Mutations in a minibinder designed against a bacterial SCP2 domain-containing protein

Target sequence: MTPDVIDTLITELGKSFKKGVFSAQATFYFQMGSHGATATVDGESSAFERGKTVESPDCTCQTSEEMFRKIWFEGYRPGLLDFIGGKIKTNNPLMLQQFLQAFGK

Starting binder sequence: SEEEELVIRFMATLSEEQRRQIQELMLRSPAGREAMARFGYSLDPKDLAKALLMALSEEDKKELVEIAKEKLKELEENQ

Here is the predicted structure of the unmutated complex.
């Protein structure tokens, strides 16, 4: 059985969290194809939950499952054209980049 | 040029908020900051398109042109 993207996210990305990148709590909702995950981070910790568990997340991000896997597990650094071309949709690209920084990306 | 005109037309299809997001992303690199400064940090589609074309590598310029063609074609097909 192949683990889905959310199970992999919960297992692997929590290991990479860098304290101090965030100074206050921030919430993220990631939609990856048909899957969704909610991340809650602050300066000390990160937590991931399957689905949308926060009604009004500070940042939302929509990508394909393929794009998400490239970024988080294959070392792909998203570029300006990925945002301009719509492969990564977000309401807060700077906050999303801060999230990537907190996980070593 | 024809490629520049395509990118200008594409930028003109975007909302001001979308163009502002592009500017913010450009400001994260030295080349993008220099280009935005040269065009006065303008969000006008013409100025933003020129700044993008100035800041991008030749390979990325080609990709931007292809994105513009695809997006403009999609808009024509939805009329």
């Amino acid at each position: 059985m192949t683990p889905d993207v959310i199970d992999t996210l919960i297992t692997e990305l929590g290991k990479s969290f860098k304290k101090g990148v965030f100074s206050a709590q921030a919430t993220f909702y990631f939609q990856m194809g048909s899957h969704g995950a909610t991340a809650t981070v602050d300066g000390e910790s990160s937590a991931f939950e399957r689905g949308k568990t926060v009604e009004s997340p500070d940042c939302t991000c929509q990508t394909s499952e393929e794009m998400f896997r490239k970024i988080w597990f294959e070392g792909y650094r998203p570029g300006l054209l990925d945002f301009i071309g719509g492969k990564i949709k977000t309401n807060n690209p700077l906050m999303l980049q801060q999230f990537l920084q907190a996980f070593g990306k | 040029s024809e490629e520049e005109e395509l990118v200008i037309r594409f930028m003109a299809t975007l909302s001001e908020e979308q163009r502002r997001q592009i500017q913010e992303l450009m400001l994260r690199s030295p080349a993008g900051r220099e280009a935005m400064a040269r065009f006065g940090y303008s969000l006008d589609p013409k100025d933003l398109a020129k700044a993008l074309l100035m800041a991008l590598s030749e390979e990325d310029k080609k990709e931007l042109v292809e994105i513009a063609k695809e997006k403009l074609k999609e808009l024509e097909e939805n009329q």

All structures and binding outcomes described here are computed predictions, not measurements.

1. Gln21→Val and Arg28→Gln, in helix 2 of the binder, are together computed to be favorable. Val21 lies against target Pro93 as glutamine did, and its nonpolar side chain may suit the proline ring better. Gln28 still touches target Leu94 but lacks the arginine's hydrogen bond to target Gln97, while binder Glu24 gains contact with Pro93. Neither mutation can be credited alone, and both are carried forward.

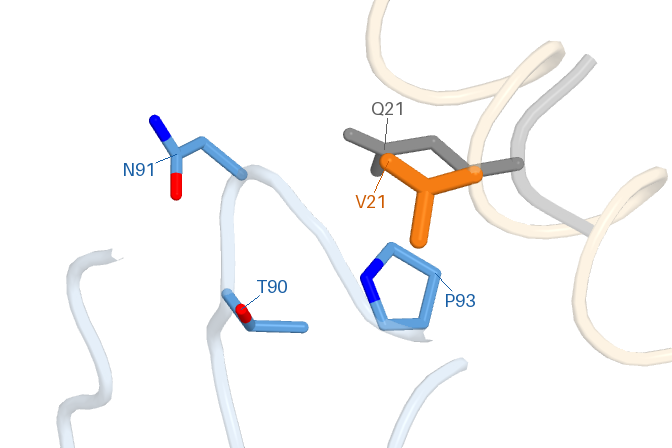
Gln21→Val beside target Thr90, Asn91 and Pro93, with the old side chain gray, the new one orange and the target's residues blue. Dashes in these pictures mark polar contacts in a single prediction; the text counts only contacts that most of the models share.

2. Leu52→Val (helix 4) with Ile67→Asn (helix 5) is computed to be strongly unfavorable relative to the best design so far. Leu52 rests on target Leu80 and Ile84, and Ile67 on target Gly85. The variant has no reliably placed complex, so its contacts are unknown. Shortening one hydrophobic side chain and making the other polar could each undermine the packing.

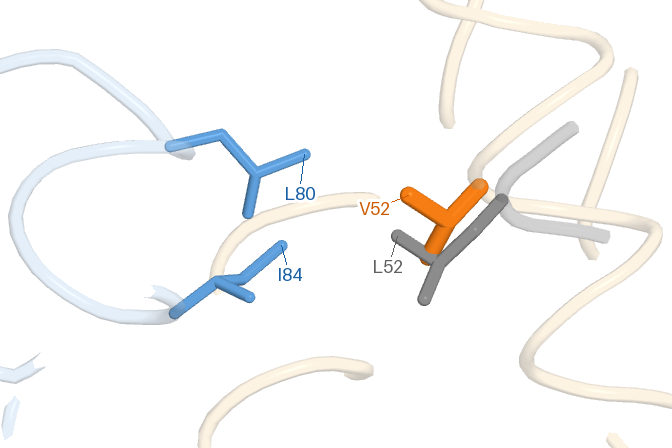
Leu52→Val with target Leu80 and Ile84.

3. The variant carrying Leu52→Asp and Lys71→Gln (helix 5) is computed to be unfavorable. Asp52 loses target Leu80 and only grazes Ile84, placing a charge beside hydrophobic side chains that cannot compensate it. Gln71 scarcely reaches target Gly85, whose backbone accepted a hydrogen bond from the lysine. New packing of binder Leu64 on Ile84 appears not to offset these losses.

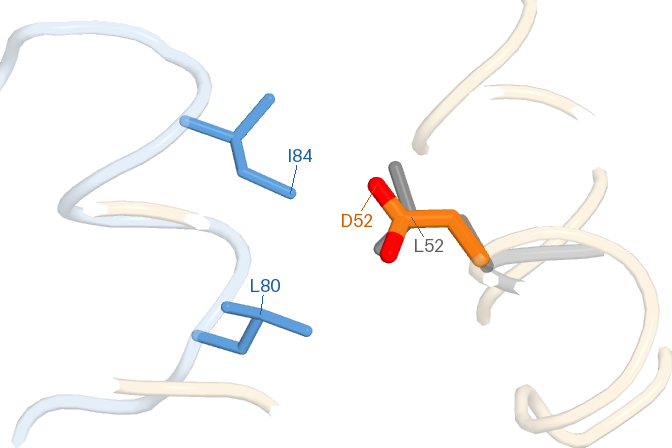
Leu52→Asp with target Leu80 and Ile84.

4. Lys62→Arg, in helix 5, is computed to be neutral. Neither side chain makes lasting contact with the target, and the positive charge is conserved. The best design so far keeps its lysine.

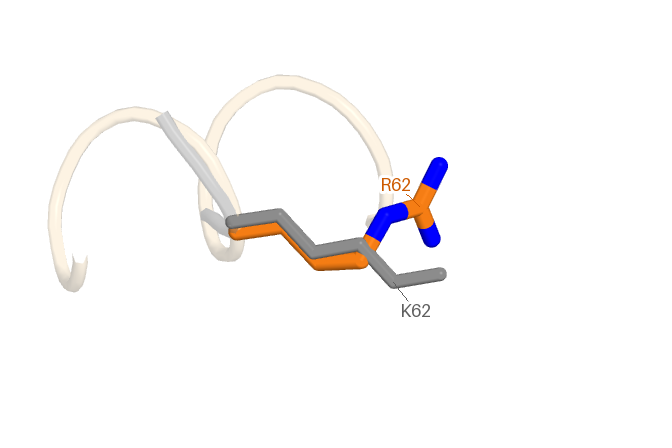
Lys62→Arg, with no target residue near enough to draw.

5. For Leu25→Ile (helix 2) with Lys71→Arg, the computed outcome is essentially unchanged. Ile25 meets the same hydrophobic patch as leucine, formed by target Leu80, Phe83 and Pro93, and Arg71 preserves the hydrogen bond to the target Gly85 backbone. Binder Leu64 again picks up target Ile84. Both mutations conserve their chemistry, which probably explains the tolerance, and neither is adopted.

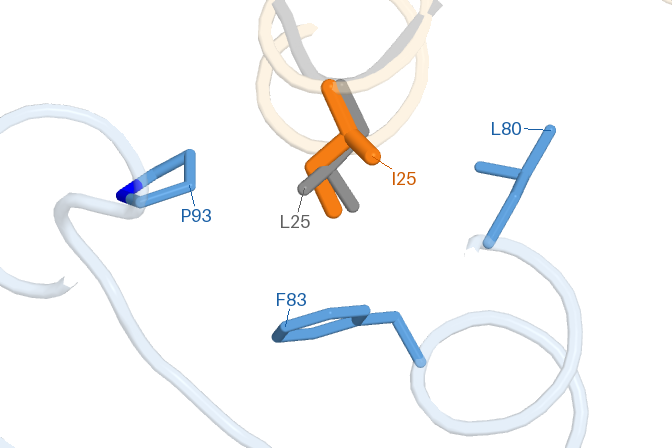
Leu25→Ile with target Leu80, Phe83 and Pro93.

6. Combining Glu24→Val (helix 2), Leu25→Tyr and Ile67→Asn is computed to be strongly unfavorable. The original residues cover target Pro93, Leu80, Phe83 and Gly85, but no dependable binding geometry emerges for the variant. Tyrosine may be too bulky for the patch that accepts leucine or isoleucine. Asn67 is also suspect, since variant 2 shares both it and this outcome, although neither variant isolates it.

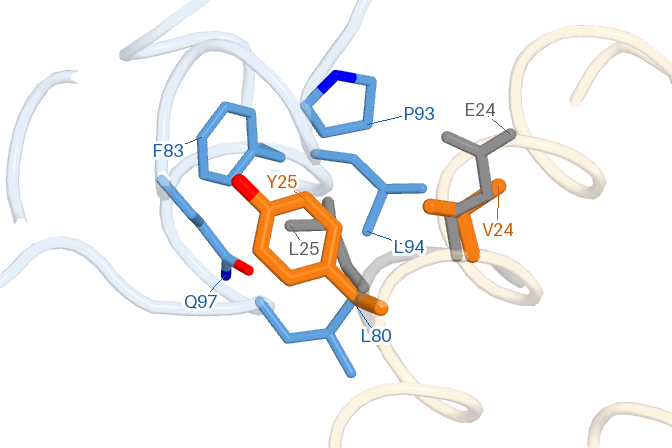
Leu25→Tyr and Glu24→Val with target Leu80, Phe83, Pro93, Leu94 and Gln97.

7. Gln18→Arg, in helix 2, is computed to be favorable. The glutamine has no persistent target contact, whereas the longer arginine hydrogen-bonds to the backbone of target Phe83 and Ile84. These residues lie near the end of a helix, where carbonyl oxygens tend to be free and to attract a positively charged donor. This interaction seems to outweigh the loss of binder Met26 packing on target Leu80. Arg18 joins the best design so far.

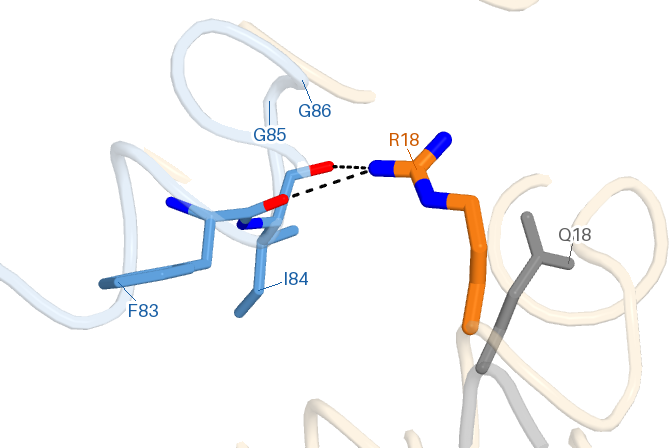
Gln18→Arg with target Phe83, Ile84, Gly85 and Gly86.

8. Phe10→Trp (helix 1) and Glu24→Phe are jointly computed to be strongly unfavorable. Trp10 stays against target Ile84, as phenylalanine did, and Phe24 keeps target Pro93 while adding Leu94. The contacts do not account for the outcome, though either large ring might strain the fit.

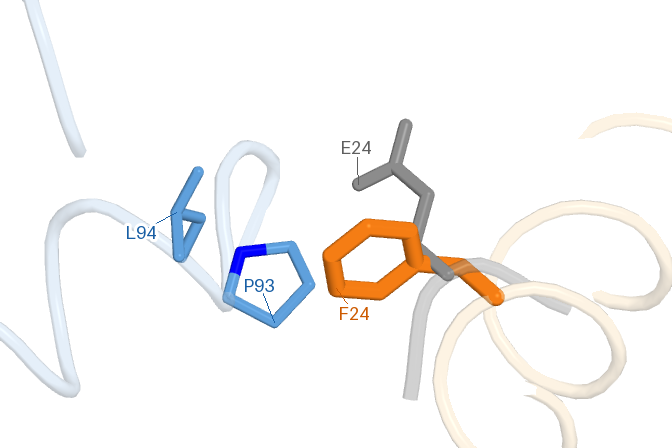
Glu24→Phe with target Pro93 and Leu94.

9. Glu63→Ile (helix 5) with Lys71→Gln is computed to make little difference. Ile63 takes over the glutamate's contact with target Leu81, and Gln71 again gives up the hydrogen bond to target Gly85. Elsewhere in the binder, Met26 regains target Leu80, Gln28 bonds to target Gln97, and Leu64 leaves Leu81. Gains and losses may cancel, but the result suggests that Asp52 was the main liability in variant 3. Neither mutation is kept.

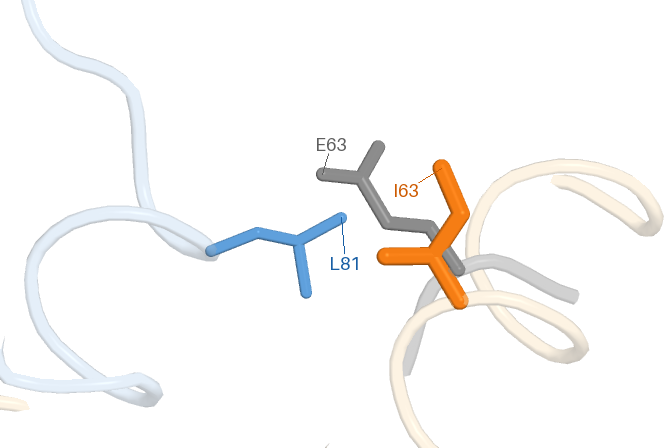
Glu63→Ile with target Leu81.

10. The pair Phe10→Tyr and Lys62→Arg is computed to be favorable. Tyr10 retains the ring's packing on target Ile84, and its hydroxyl adds a hydrogen bond to that residue's backbone. Arg62 remains out of contact and was neutral alone in variant 4, so the tyrosine is the likely cause. Binder Val21 also gains target Thr90 and Gln28 bonds to target Gln97, while Arg18 comes close to the like charge of target Lys89. Both mutations are carried forward.

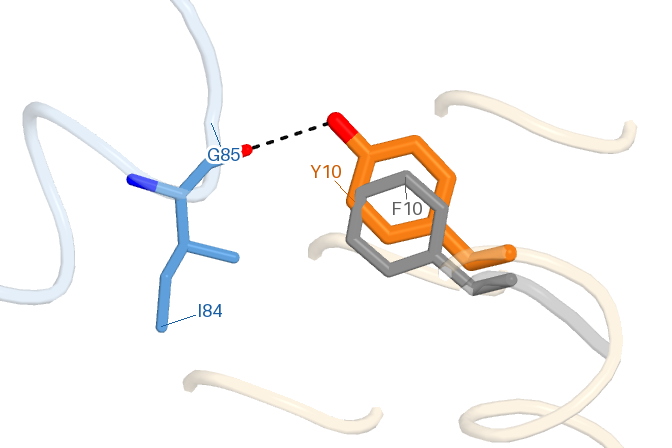
Phe10→Tyr with target Ile84 and Gly85.

11. Together, Tyr10→Trp, Arg18→His and Gln28→Ile are computed to be strongly unfavorable. Trp10 and Ile28 still touch target Ile84 and Leu94, respectively, but lose the hydrogen bonds to the Ile84 backbone and Gln97. The shorter His18 no longer reaches the backbone of target Phe83 and Ile84. Binder Val21, Leu64 and Ile67 also shed contacts, although Leu52 gains target Leu80. Nonpolar contact seems a poor substitute for the lost hydrogen bonds, but the share of each mutation is unknown.

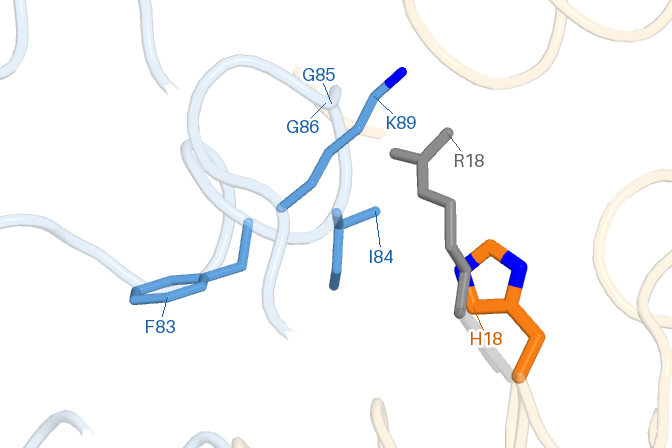
Arg18→His with target Phe83, Ile84, Gly85, Gly86 and Lys89.

12. No appreciable change is computed for Glu3→Asp, near the start of helix 1. The side chain shortens but keeps its charge, and neither form engages the target. Glu3 stays.

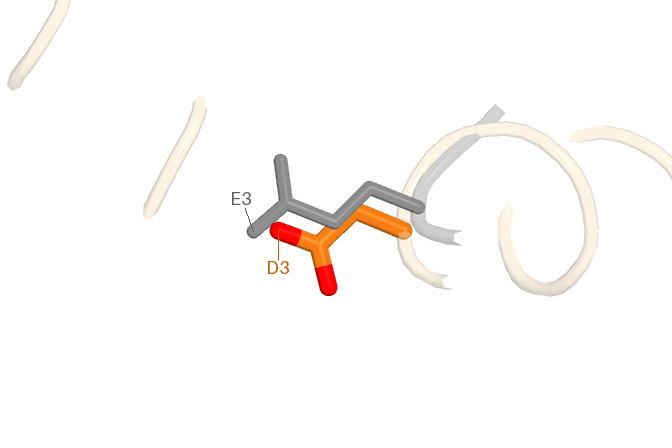
Glu3→Asp, with no target residue close enough to show.

13. Gln23→Met (helix 2) with Pro30→Glu (helix 3) is computed to be neutral. Neither position holds a contact with the target before or after mutation. Binder Glu17 now touches target Asn91 and Met26 touches target Leu80, without evident benefit, and the mutations are not retained.

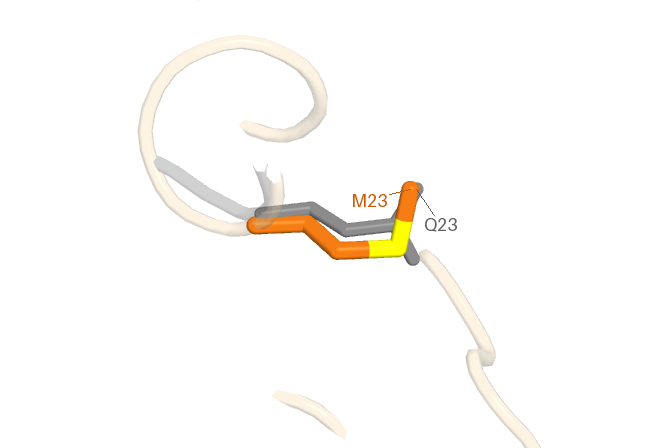
Gln23→Met, with no target residue within drawing range.

14. Arg18→Gln with Glu63→Lys is computed to be unfavorable. Gln18 forfeits the hydrogen bonds to the backbone of target Phe83 and Ile84, and relief from the nearby charge of target Lys89 apparently does not compensate. Lys63 still lies against target Leu81. Binder Val21 loses target Thr90, while Ile67 gains target Gly85. Given variant 7, the missing arginine is the likelier cause, though the charge reversal at position 63 may contribute.

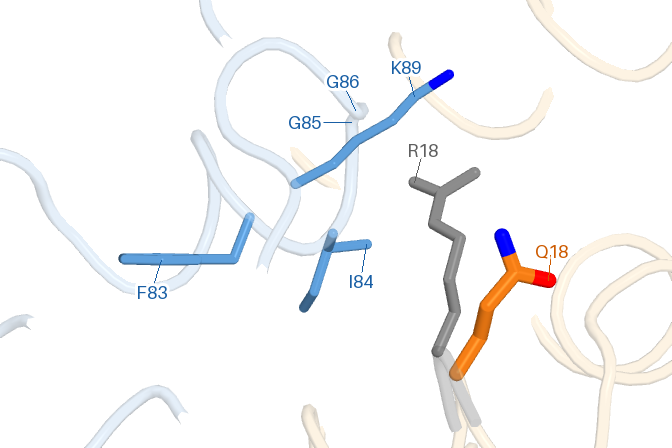
Arg18→Gln with target Phe83, Ile84, Gly85, Gly86 and Lys89.

15. With Lys50→Arg, in helix 4, the computed outcome stays about level. Both basic side chains are clear of the target, and binder Gln28 slips off target Leu94 at no apparent cost. The lysine is retained.

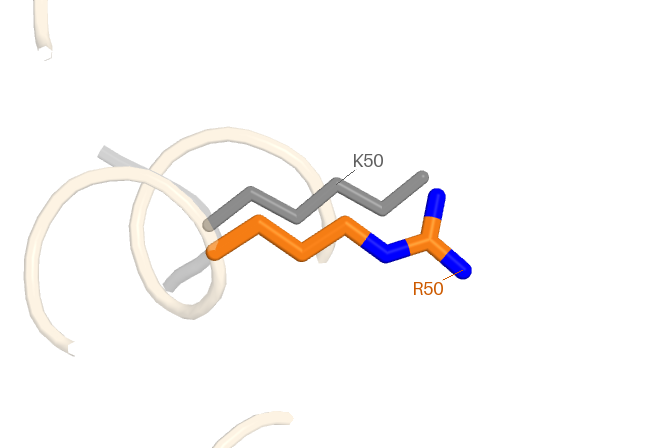
Lys50→Arg, with no target residue near enough to appear.

16. Tyr10→Phe and Ser57→Pro, the latter in a loop, are computed to be unfavorable in combination. Phe10 still rests on target Ile84 but has no hydroxyl to bond to its backbone. The contacts of binder Val21 with target Thr90 and of Gln28 with target Gln97, which arrived with the tyrosine, disappear too. Position 57 is off the interface in both forms, so the hydroxyl probably matters most, although proline could alter the loop.

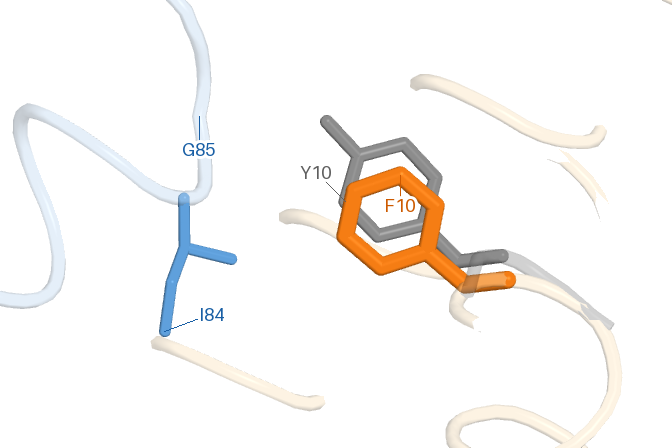
Tyr10→Phe with target Ile84 and Gly85.

17. The variant with Gln23→Lys, Asp47→Asn (helix 4) and Leu64→Val (helix 5) is computed to be favorable. Positions 23 and 47 stay clear of the target, and Val64 only brushes target Leu81 and Ile84, on which leucine packed. Binder Ile67 shifts from Leu81 to target Gly85, while Glu17 and Arg18 gain packing on target Asn91 and Lys89, respectively. The smaller valine may let the helices settle differently, but the contacts give no clear explanation. All three mutations enter the best design so far.

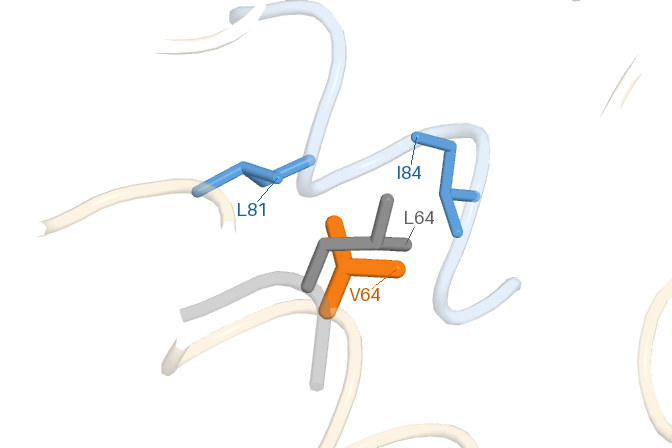
Leu64→Val with target Leu81 and Ile84.

18. Arg20→Leu with Gln28→Ser, both in helix 2, is computed to be strongly unfavorable. In the best design so far, Arg20 hydrogen-bonds to the backbone of target Asn91, in a loop, and Gln28 to target Gln97. Neither replacement maintains a target contact: leucine has no side-chain donor, and serine is presumably too short. The two effects cannot be separated.

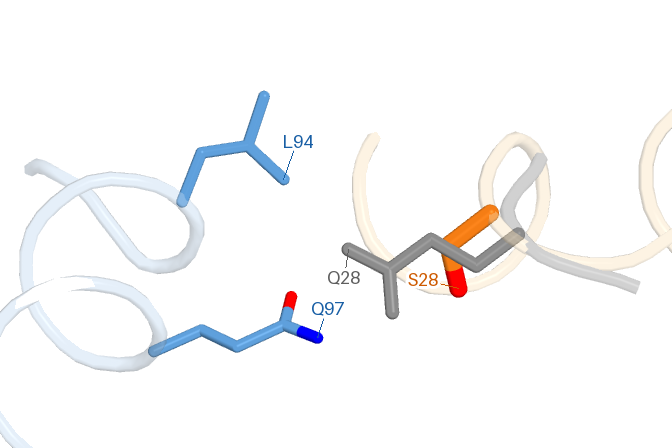
Gln28→Ser with target Leu94 and Gln97.

19. Tyr10→Phe together with Arg18→Gln is computed to be strongly unfavorable. Phe10 keeps only its packing on target Ile84, and Gln18 loses both the backbone of target Phe83 and Ile84 and the contact with target Lys89. The penalty exceeds that of variant 14 or 16, each of which removes one of these donors, suggesting that both help anchor this stretch of backbone.

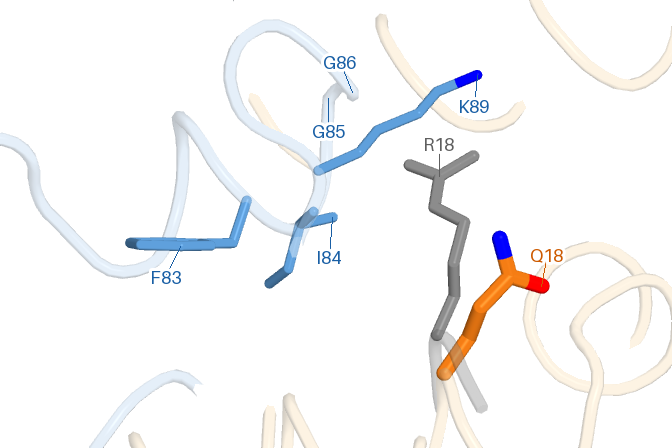
Arg18→Gln with target Phe83, Ile84, Gly85, Gly86 and Lys89.

The best design overall is variant 17, which carries Phe10→Tyr, Gln18→Arg, Gln21→Val, Gln23→Lys, Arg28→Gln, Asp47→Asn, Lys62→Arg and Leu64→Val. Its predicted binding is far more favorable than that of the starting design, and its interface is modelled with confidence.

Final binder sequence: SEEEELVIRYMATLSEERRRVIKELMLQSPAGREAMARFGYSLDPKNLAKALLMALSEEDKREVVEIAKEKLKELEENQ

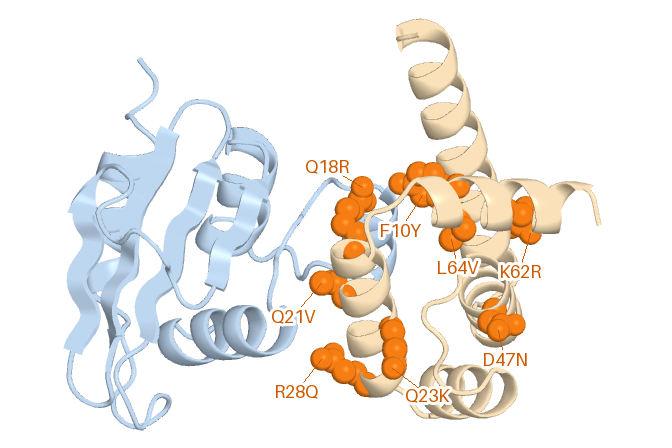
The whole final complex, with the target pale blue, the binder pale orange and the side chains that differ from the start as orange spheres.

Against this target, the predictions favor hydrophobic packing flanked by hydrogen bonds to the backbone. The best-supported choices in the binder are Arg18, a long donor for target Phe83 and Ile84, and Tyr10, which both covers Ile84 and bonds to it. With less certainty, they favor Arg20 for the backbone of target Asn91 and Gln28 for target Gln97.

The modelled packing calls for moderately sized aliphatic side chains in the binder: valine at 21 against target Thr90 and Pro93, leucine or isoleucine at 25 against Leu80, Phe83 and Pro93, Ile22 and Leu52 against Ile84, and Ile67 against Gly85. Binder Asp60 and Glu63 lie against target Leu81, where isoleucine at 63 brings no evident gain. The mutations tried at binder positions 3, 30, 50 and 62, off the interface, appear to matter little.

The predictions disfavor removing the donors at binder positions 10 and 18 or shortening the side chain at 28. They also argue against tryptophan at 10, aromatic rings at 24 or 25, valine or aspartate at 52, and asparagine at 67, although each of these appears only alongside other mutations.